Mutating a minibinder against the ferric uptake regulation protein

The target is the ferric uptake regulation protein from Bacteroidales.

Target sequence: MNHARQYLIDNGIKPSVQRIAIMKYLFEHRTHPTVDDIFHDLHDAIPTLSRTTVYNTLKLFAEKGAILSLTIDEKKVRFDGYKQRHAHFRCLECDEVFDISLDRDVEFPQEDGLRGFKAVETHVYHRGYCAECAKKKNFNNN

Starting binder sequence: SLIEIVRIAFEIYRDLKDEVFNYEYNDENSEEYRFFKKLVGEDESVEDFFEDLGDALYSLYQEVLEEEQ

Predicted starting complex, target first:
Amino acid sequence: MNHARQYLIDNGIKPSVQRIAIMKYLFEHRTHPTVDDIFHDLHDAIPTLSRTTVYNTLKLFAEKGAILSLTIDEKKVRFDGYKQRHAHFRCLECDEVFDISLDRDVEFPQEDGLRGFKAVETHVYHRGYCAECAKKKNFNNN
Amino acid sequence: SLIEIVRIAFEIYRDLKDEVFNYEYNDENSEEYRFFKKLVGEDESVEDFFEDLGDALYSLYQEVLEEEQ
């Protein structure tokens, strides 16, 4: 049984060649891809694929909770198949998005702190300069 | 040839999906979307229908490639 196929079934998504391929892509690539990234990498192998298919598939996956939709970049949505507790960092110079571990000591509001609101997802976004770009801008006071 | 016909079918499939699904707006007023919704019925997904169609075309493509070898 294909891992991606079973993961889709577990999340209430009917598998298809296109859906399995996109889910596998997200499992195999921690690059926070856009619709265009996924389309360019997959369309030769899957001739039925279009940008519309990729977009609709990613929207479905996010709606079903199978992936994360990242709004860290104002210009385009990026996607993350890795749902374990972590944060994201966007470098304002090179525009790369990085995974950052969340310390176990970081606490988010629970039911009492949420005033009865029901949270379905919580994200931590950092914006700044990655280590390489920070060196170039001399942010380390040296 | 049969492979050329299949390639045309892929192009039509992609174009049809683009007409049925408004890429940016999910236009539920689309005549094309409503046609397929009537076809599949209230309890079925238009999106799943198109995935099944895509799988059928993909399977046909694989068969044609095997015969061309």

The structures and binding effects described here are all predicted by computation, and none has been measured at the bench.

The first step, Glu51Val in the binder's third helix, is expected to hurt binding badly. In the starting design, Glu51 hydrogen bonds to the target's Ser16 and Gln18 and lies against Ser16 and Arg19. With valine, the binder can no longer be placed on the target with confidence. A short, branched hydrocarbon cannot form the glutamate's hydrogen bonds, which probably explains why it suits this polar patch so poorly. The starting sequence remains the working design.

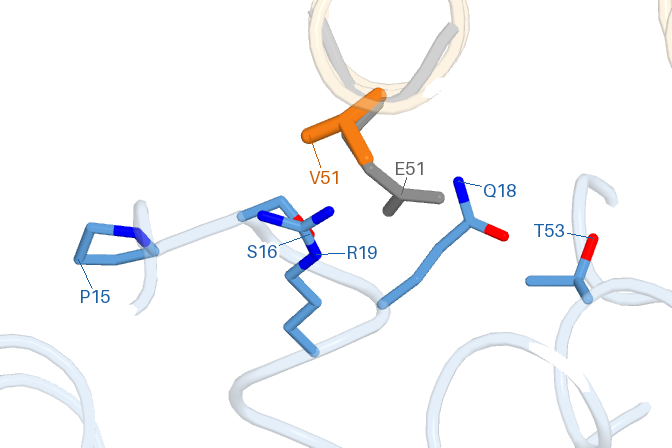
Glu51Val near the target's Ser16, Gln18 and Arg19, with the old side chain in gray, the new one in orange and target residues in blue. These views use one predicted model apiece and draw its polar contacts as dashes; the text counts only contacts that most of the models share.

Asp52Met, at the next position along, is predicted to be neutral. The binder's Asp52 forms a salt bridge with the target's Lys14, while methionine finds no lasting partner. The binder's Arg14 also loses touch with the target's Leu49. The salt bridge therefore seems dispensable, perhaps because another binder carboxylate, Asp48, sits beside the same lysine. Asp52 stays.

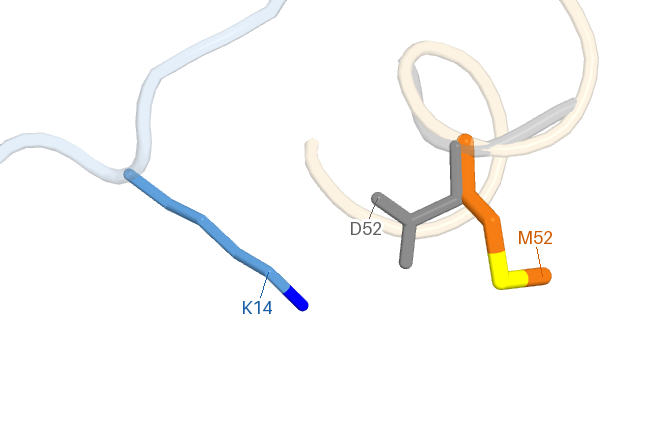
Asp52Met with the target's Lys14.

Glu51Asp is predicted to be deleterious, though less so than valine at the same position. Aspartate keeps the negative charge but is shorter by a methylene group, and the modelled pose is again uncertain. The two variants suggest that charge alone is not enough: the carboxylate probably needs glutamate's length to reach the target's Ser16 and Gln18. Glu51 is retained.

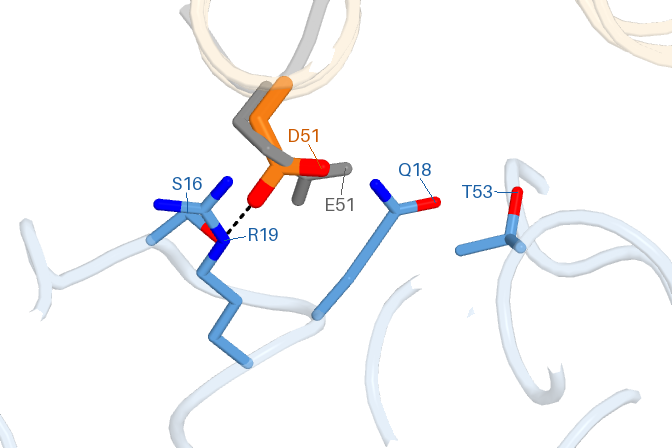
Glu51Asp with the target's Ser16, Gln18, Arg19 and Thr53.

Glu47Leu, also in the third helix, is expected to help. The glutamate only grazes the target's Arg19, whereas leucine rests against the target's Asn56. Elsewhere, the binder's Lys17 now leans on the target's Thr53 as well as hydrogen bonding to it. The likely benefit is that a charge with little to do gives way to a nonpolar side chain that covers some target surface. Leu47 enters the working design.

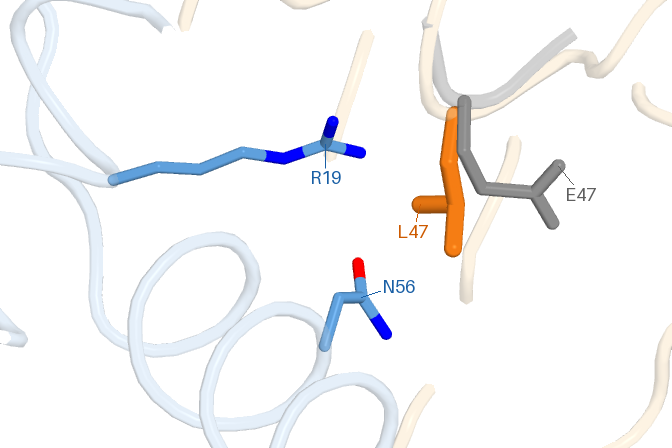
Glu47Leu with the target's Arg19 and Asn56.

In the binder's first helix, Asp18Ala is expected to hurt. Aspartate accepts a hydrogen bond from the target's Thr52, but alanine's methyl group hardly reaches that residue. A hydrogen bond between the binder's Asn26 and the target's Lys59 also disappears. A carboxylate is a natural partner for a threonine hydroxyl, and removing it may loosen this whole side of the interface. The working design keeps Asp18.

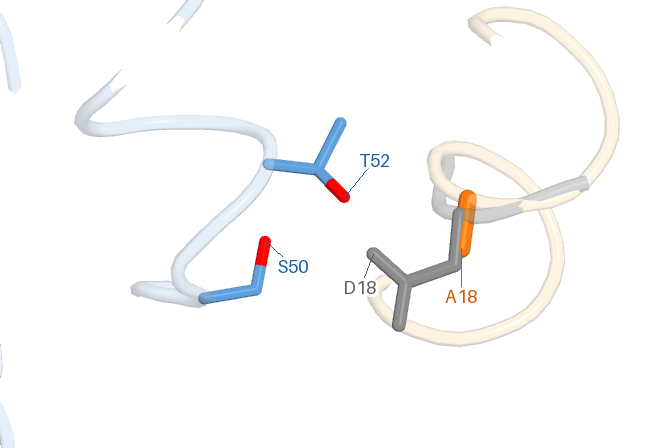
Asp18Ala with the target's Ser50 and Thr52.

Asp55Leu is predicted to be strongly deleterious. The binder's Asp55, in the third helix, sits against the target's Ser16 and Val17 and hydrogen bonds to the backbone of Val17. The leucine variant yields no dependable model of the complex. Val17 lies at the start of a target helix, where backbone NH groups lack their usual partners and a carboxylate can satisfy them. Leucine is similar in shape but accepts no hydrogen bond, a plausible cause of the loss. Asp55 is kept.

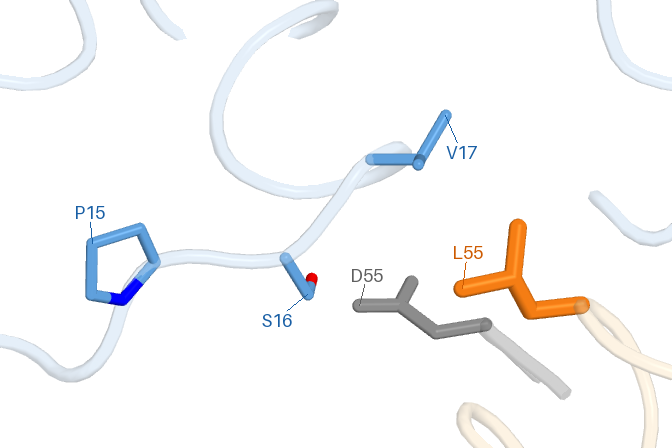
Asp55Leu with the target's Pro15, Ser16 and Val17.

The next step, Tyr13His in the first helix, is expected to hurt binding. Tyrosine lies against the target's Thr48, a contact that the smaller histidine does not sustain. The neighbors shift too: the binder's Phe10 leaves the target's Pro47, and its Arg14 loses both the hydrogen bond to the Pro47 backbone and the contact with Leu49. New hydrogen bonds, from binder Lys17 to target Gln18 and from binder Asp18 to target Ser50, do not compensate. The large ring appears to help seat the helix on this target loop, and Tyr13 stays.

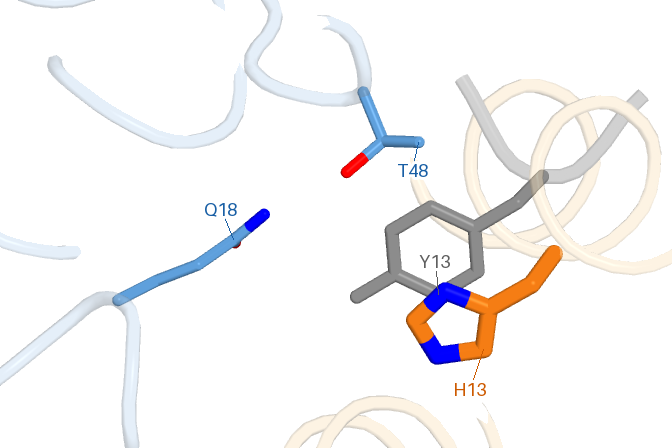
Tyr13His with the target's Gln18 and Thr48.

A large deleterious effect is predicted for Asp48His. The binder's Asp48, in the third helix, forms a salt bridge with the target's Arg19 and rests against its Lys14. With histidine, the binder's position on the target becomes uncertain. A bulkier, mostly uncharged ring is presumably a poor substitute for a carboxylate between two basic residues. Unlike Asp52, this aspartate appears hard to spare, and it remains in place.

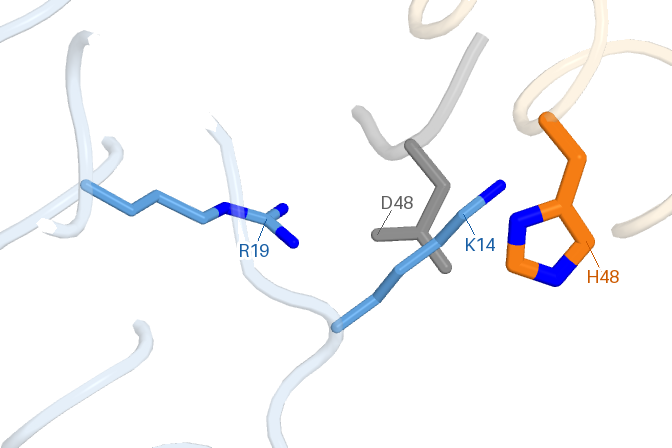
Asp48His laid onto the earlier design's pose, with the target's Lys14 and Arg19.

Lys17Tyr, in the first helix, is predicted to be beneficial. Lysine touches and hydrogen bonds to the target's Thr53. Tyrosine gives up that bond, but spreads across the target's Thr52 and Thr53 and hydrogen bonds to Asn56. The binder's Asp18 gains a hydrogen bond to the target's Ser50, and Glu51 settles against the target's Gln18, while the binder's Arg14 moves off Ser50. Threonines offer methyl groups as well as hydroxyls, so a broad ring with a polar tip probably fits here better than a flexible charged chain. Tyr17 joins Leu47 in the working design.

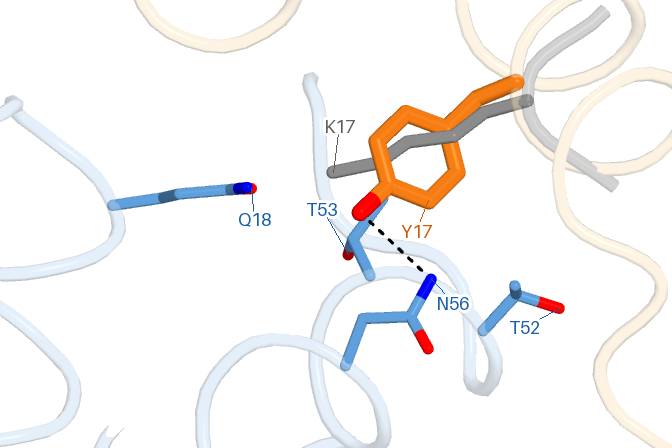
Lys17Tyr with the target's Gln18, Thr52, Thr53 and Asn56.

Phe10Met is expected to make no real difference. Methionine covers the target's Pro47 and Thr48 just as phenylalanine does, and the binder's Tyr58 picks up a contact with the target's Ile46. This first-helix position seems to be served by nonpolar bulk, whether aromatic or not. With no advantage to the change, Phe10 stays.

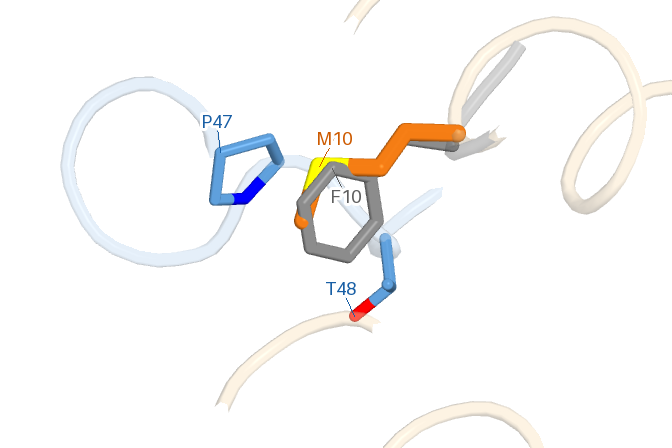
Phe10Met with the target's Pro47 and Thr48.

For Ile8Arg, the prediction is neutral. Neither side chain at this first-helix position engages the target consistently, which is probably why even a switch from nonpolar to charged goes unnoticed. The working design is unchanged.

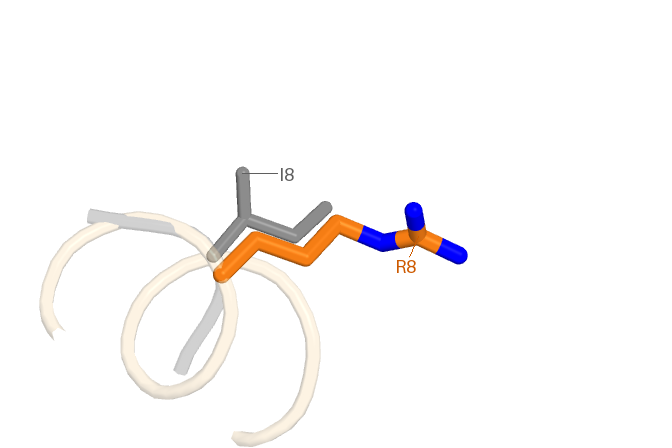
Ile8Arg, with no target residue close enough to be drawn.

Leu47Tyr is predicted to be neutral. Tyrosine meets the target's Asn56 as leucine does, and its ring and hydroxyl add no new interaction. Together with the earlier change from glutamate, this suggests that the site rewards a sizeable uncharged side chain without being particular about its shape. Leu47 is retained.

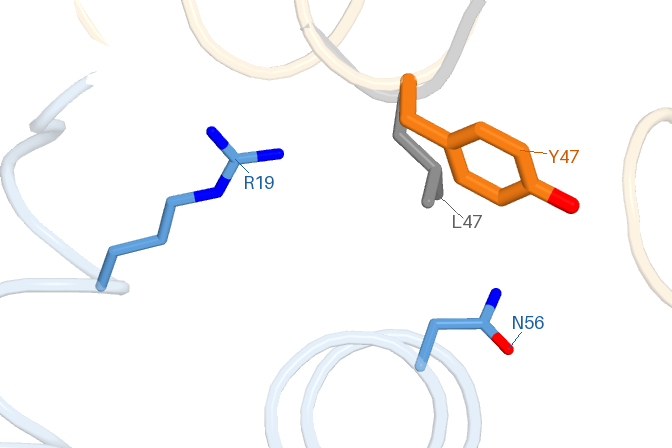
Leu47Tyr with the target's Arg19 and Asn56.

Tyr23Glu, in the loop after the binder's first helix, is expected neither to help nor to hurt. The tyrosine lies against the target's Thr52 and Tyr55, whereas glutamate only brushes Tyr55. The contacts do not explain why losing this packing costs nothing, though it may simply be peripheral. Tyr23 stays.

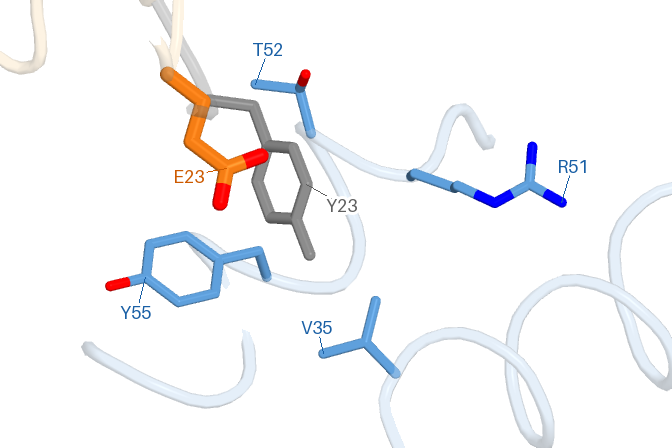
Tyr23Glu with the target's Val35, Arg51, Thr52 and Tyr55.

Tyr13Asn is expected to hurt severely. Asparagine keeps only a faint contact with the target's Thr48. The binder's Arg14 moves against the target's Ser50 and loses its hydrogen bond to the Pro47 backbone, and the binder's Asp18 loses its bond to the target's Thr52. Both smaller, more polar replacements for Tyr13 thus disturb Arg14, and the smaller one fares worse. This supports the idea that the tyrosine's bulk holds its neighbors in register with the target. Tyr13 is kept.

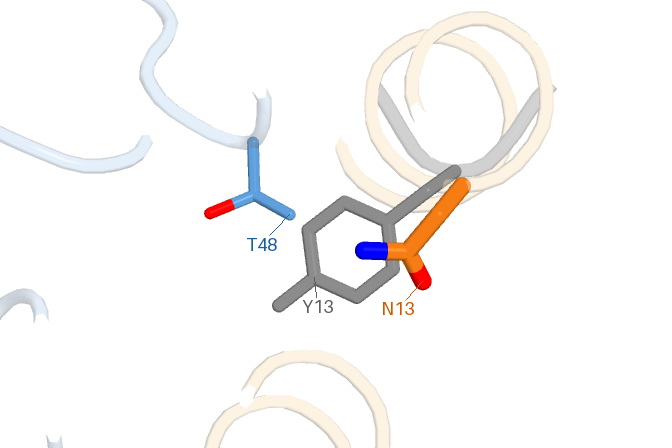
Tyr13Asn with the target's Thr48.

Tyr23Pro comes out neutral in the prediction. Proline gives up the ring's contact with the target's Tyr55 and is left just skimming Thr52. Since side chains as different as glutamate and proline are both tolerated, this loop position appears to contribute little to predicted binding. The working design still carries Tyr23.

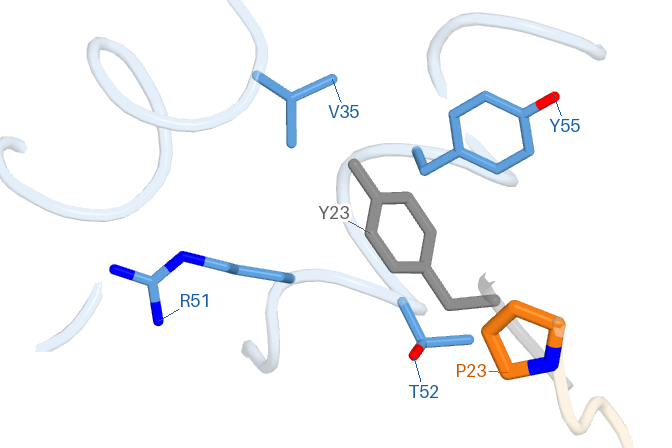
Tyr23Pro with the target's Val35, Arg51, Thr52 and Tyr55.

Gly54Ala, in the third helix, is expected to help binding. Glycine scarcely reaches the target's Thr48, while alanine's methyl group fits against both Gln18 and Thr48. One turn along, the binder's Tyr58 now lies against Thr48 and hydrogen bonds to its side chain and backbone. In exchange, binder Glu51 loses its packing against target Gln18, and binder Asp55 its packing against target Val17, though their hydrogen bonds persist. The methyl probably fills a small gap, and alanine's greater preference for helices may also steady the binder. Ala54 is carried into the working design.

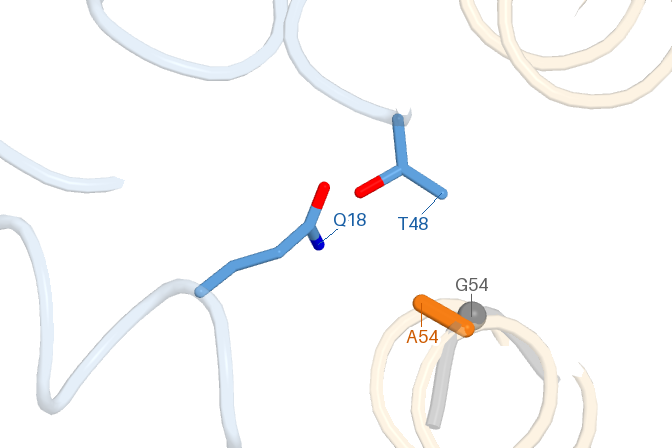
Gly54Ala with the target's Gln18 and Thr48.

Val6Ile is predicted to be neutral. This first-helix position has no persistent contact with the target before or after the mutation, so the extra carbon seems to add nothing to the interface. Val6 remains.

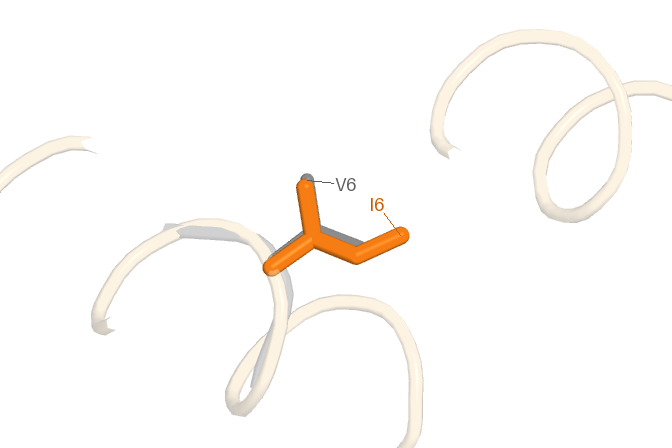
Val6Ile, with no target residue close enough to be drawn.

Leu2Ala, near the binder's N-terminus, is expected to leave binding about the same. Neither leucine nor alanine stays in touch with the target, so trimming the side chain removes no interaction with it. Leu2 is kept.

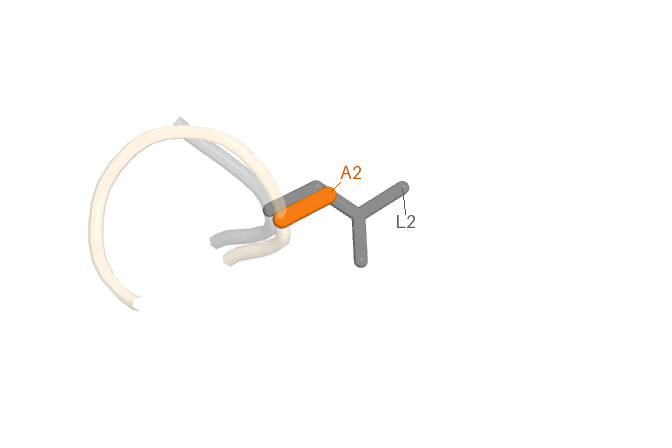
Leu2Ala, with no target residue close enough to be drawn.

The best design overall is Lys17Tyr/Glu47Leu/Gly54Ala. It is predicted to bind far better than the starting design, and its interface is modelled with confidence.

Final binder sequence: SLIEIVRIAFEIYRDLYDEVFNYEYNDENSEEYRFFKKLVGEDESVLDFFEDLADALYSLYQEVLEEEQ

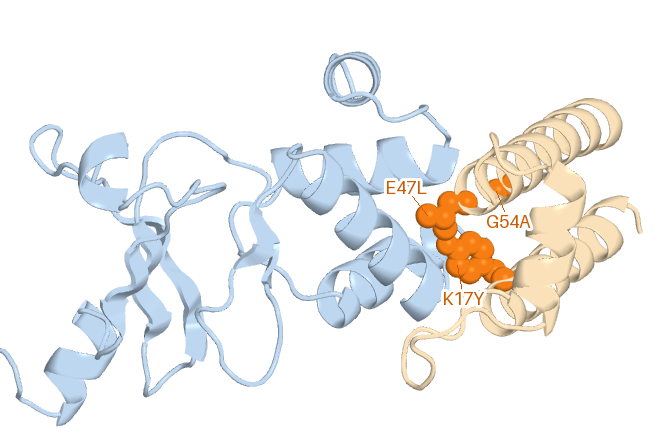
The final complex, with the target in pale blue, the binder in pale orange and the side chains that differ from the start as orange spheres.

Against the target's stretch from Lys14 to Arg19, the predictions favor carboxylates on the binder's third helix. Asp48 pairs with the target's Arg19, Glu51 reaches Ser16 and Gln18, and Asp55 bonds to the backbone of Val17. The uncharged replacements tried at these positions are all strongly unfavorable, and even shortening Glu51 is best avoided. The binder's Asp52 is more forgiving.

Against the target's loop around Pro47 and Thr48, the predictions favor close packing backed by hydrogen bonds. That means a large nonpolar side chain at binder position 10, tyrosine rather than a smaller polar residue at 13, and alanine rather than glycine at 54. The binder's Arg14 and Tyr58 hydrogen bond to this loop, although neither is tested by mutation.

Along the target's surface from Ser50 to Asn56, the predictions favor a hydrogen bond acceptor such as aspartate at binder position 18, tyrosine over lysine at 17, and leucine or tyrosine over glutamate at 47. The changes tried at binder positions 2, 6, 8 and 23 do little. The predicted gains all come from adding uncharged surface where the binder already approaches the target, while leaving its key carboxylates and Tyr13 intact.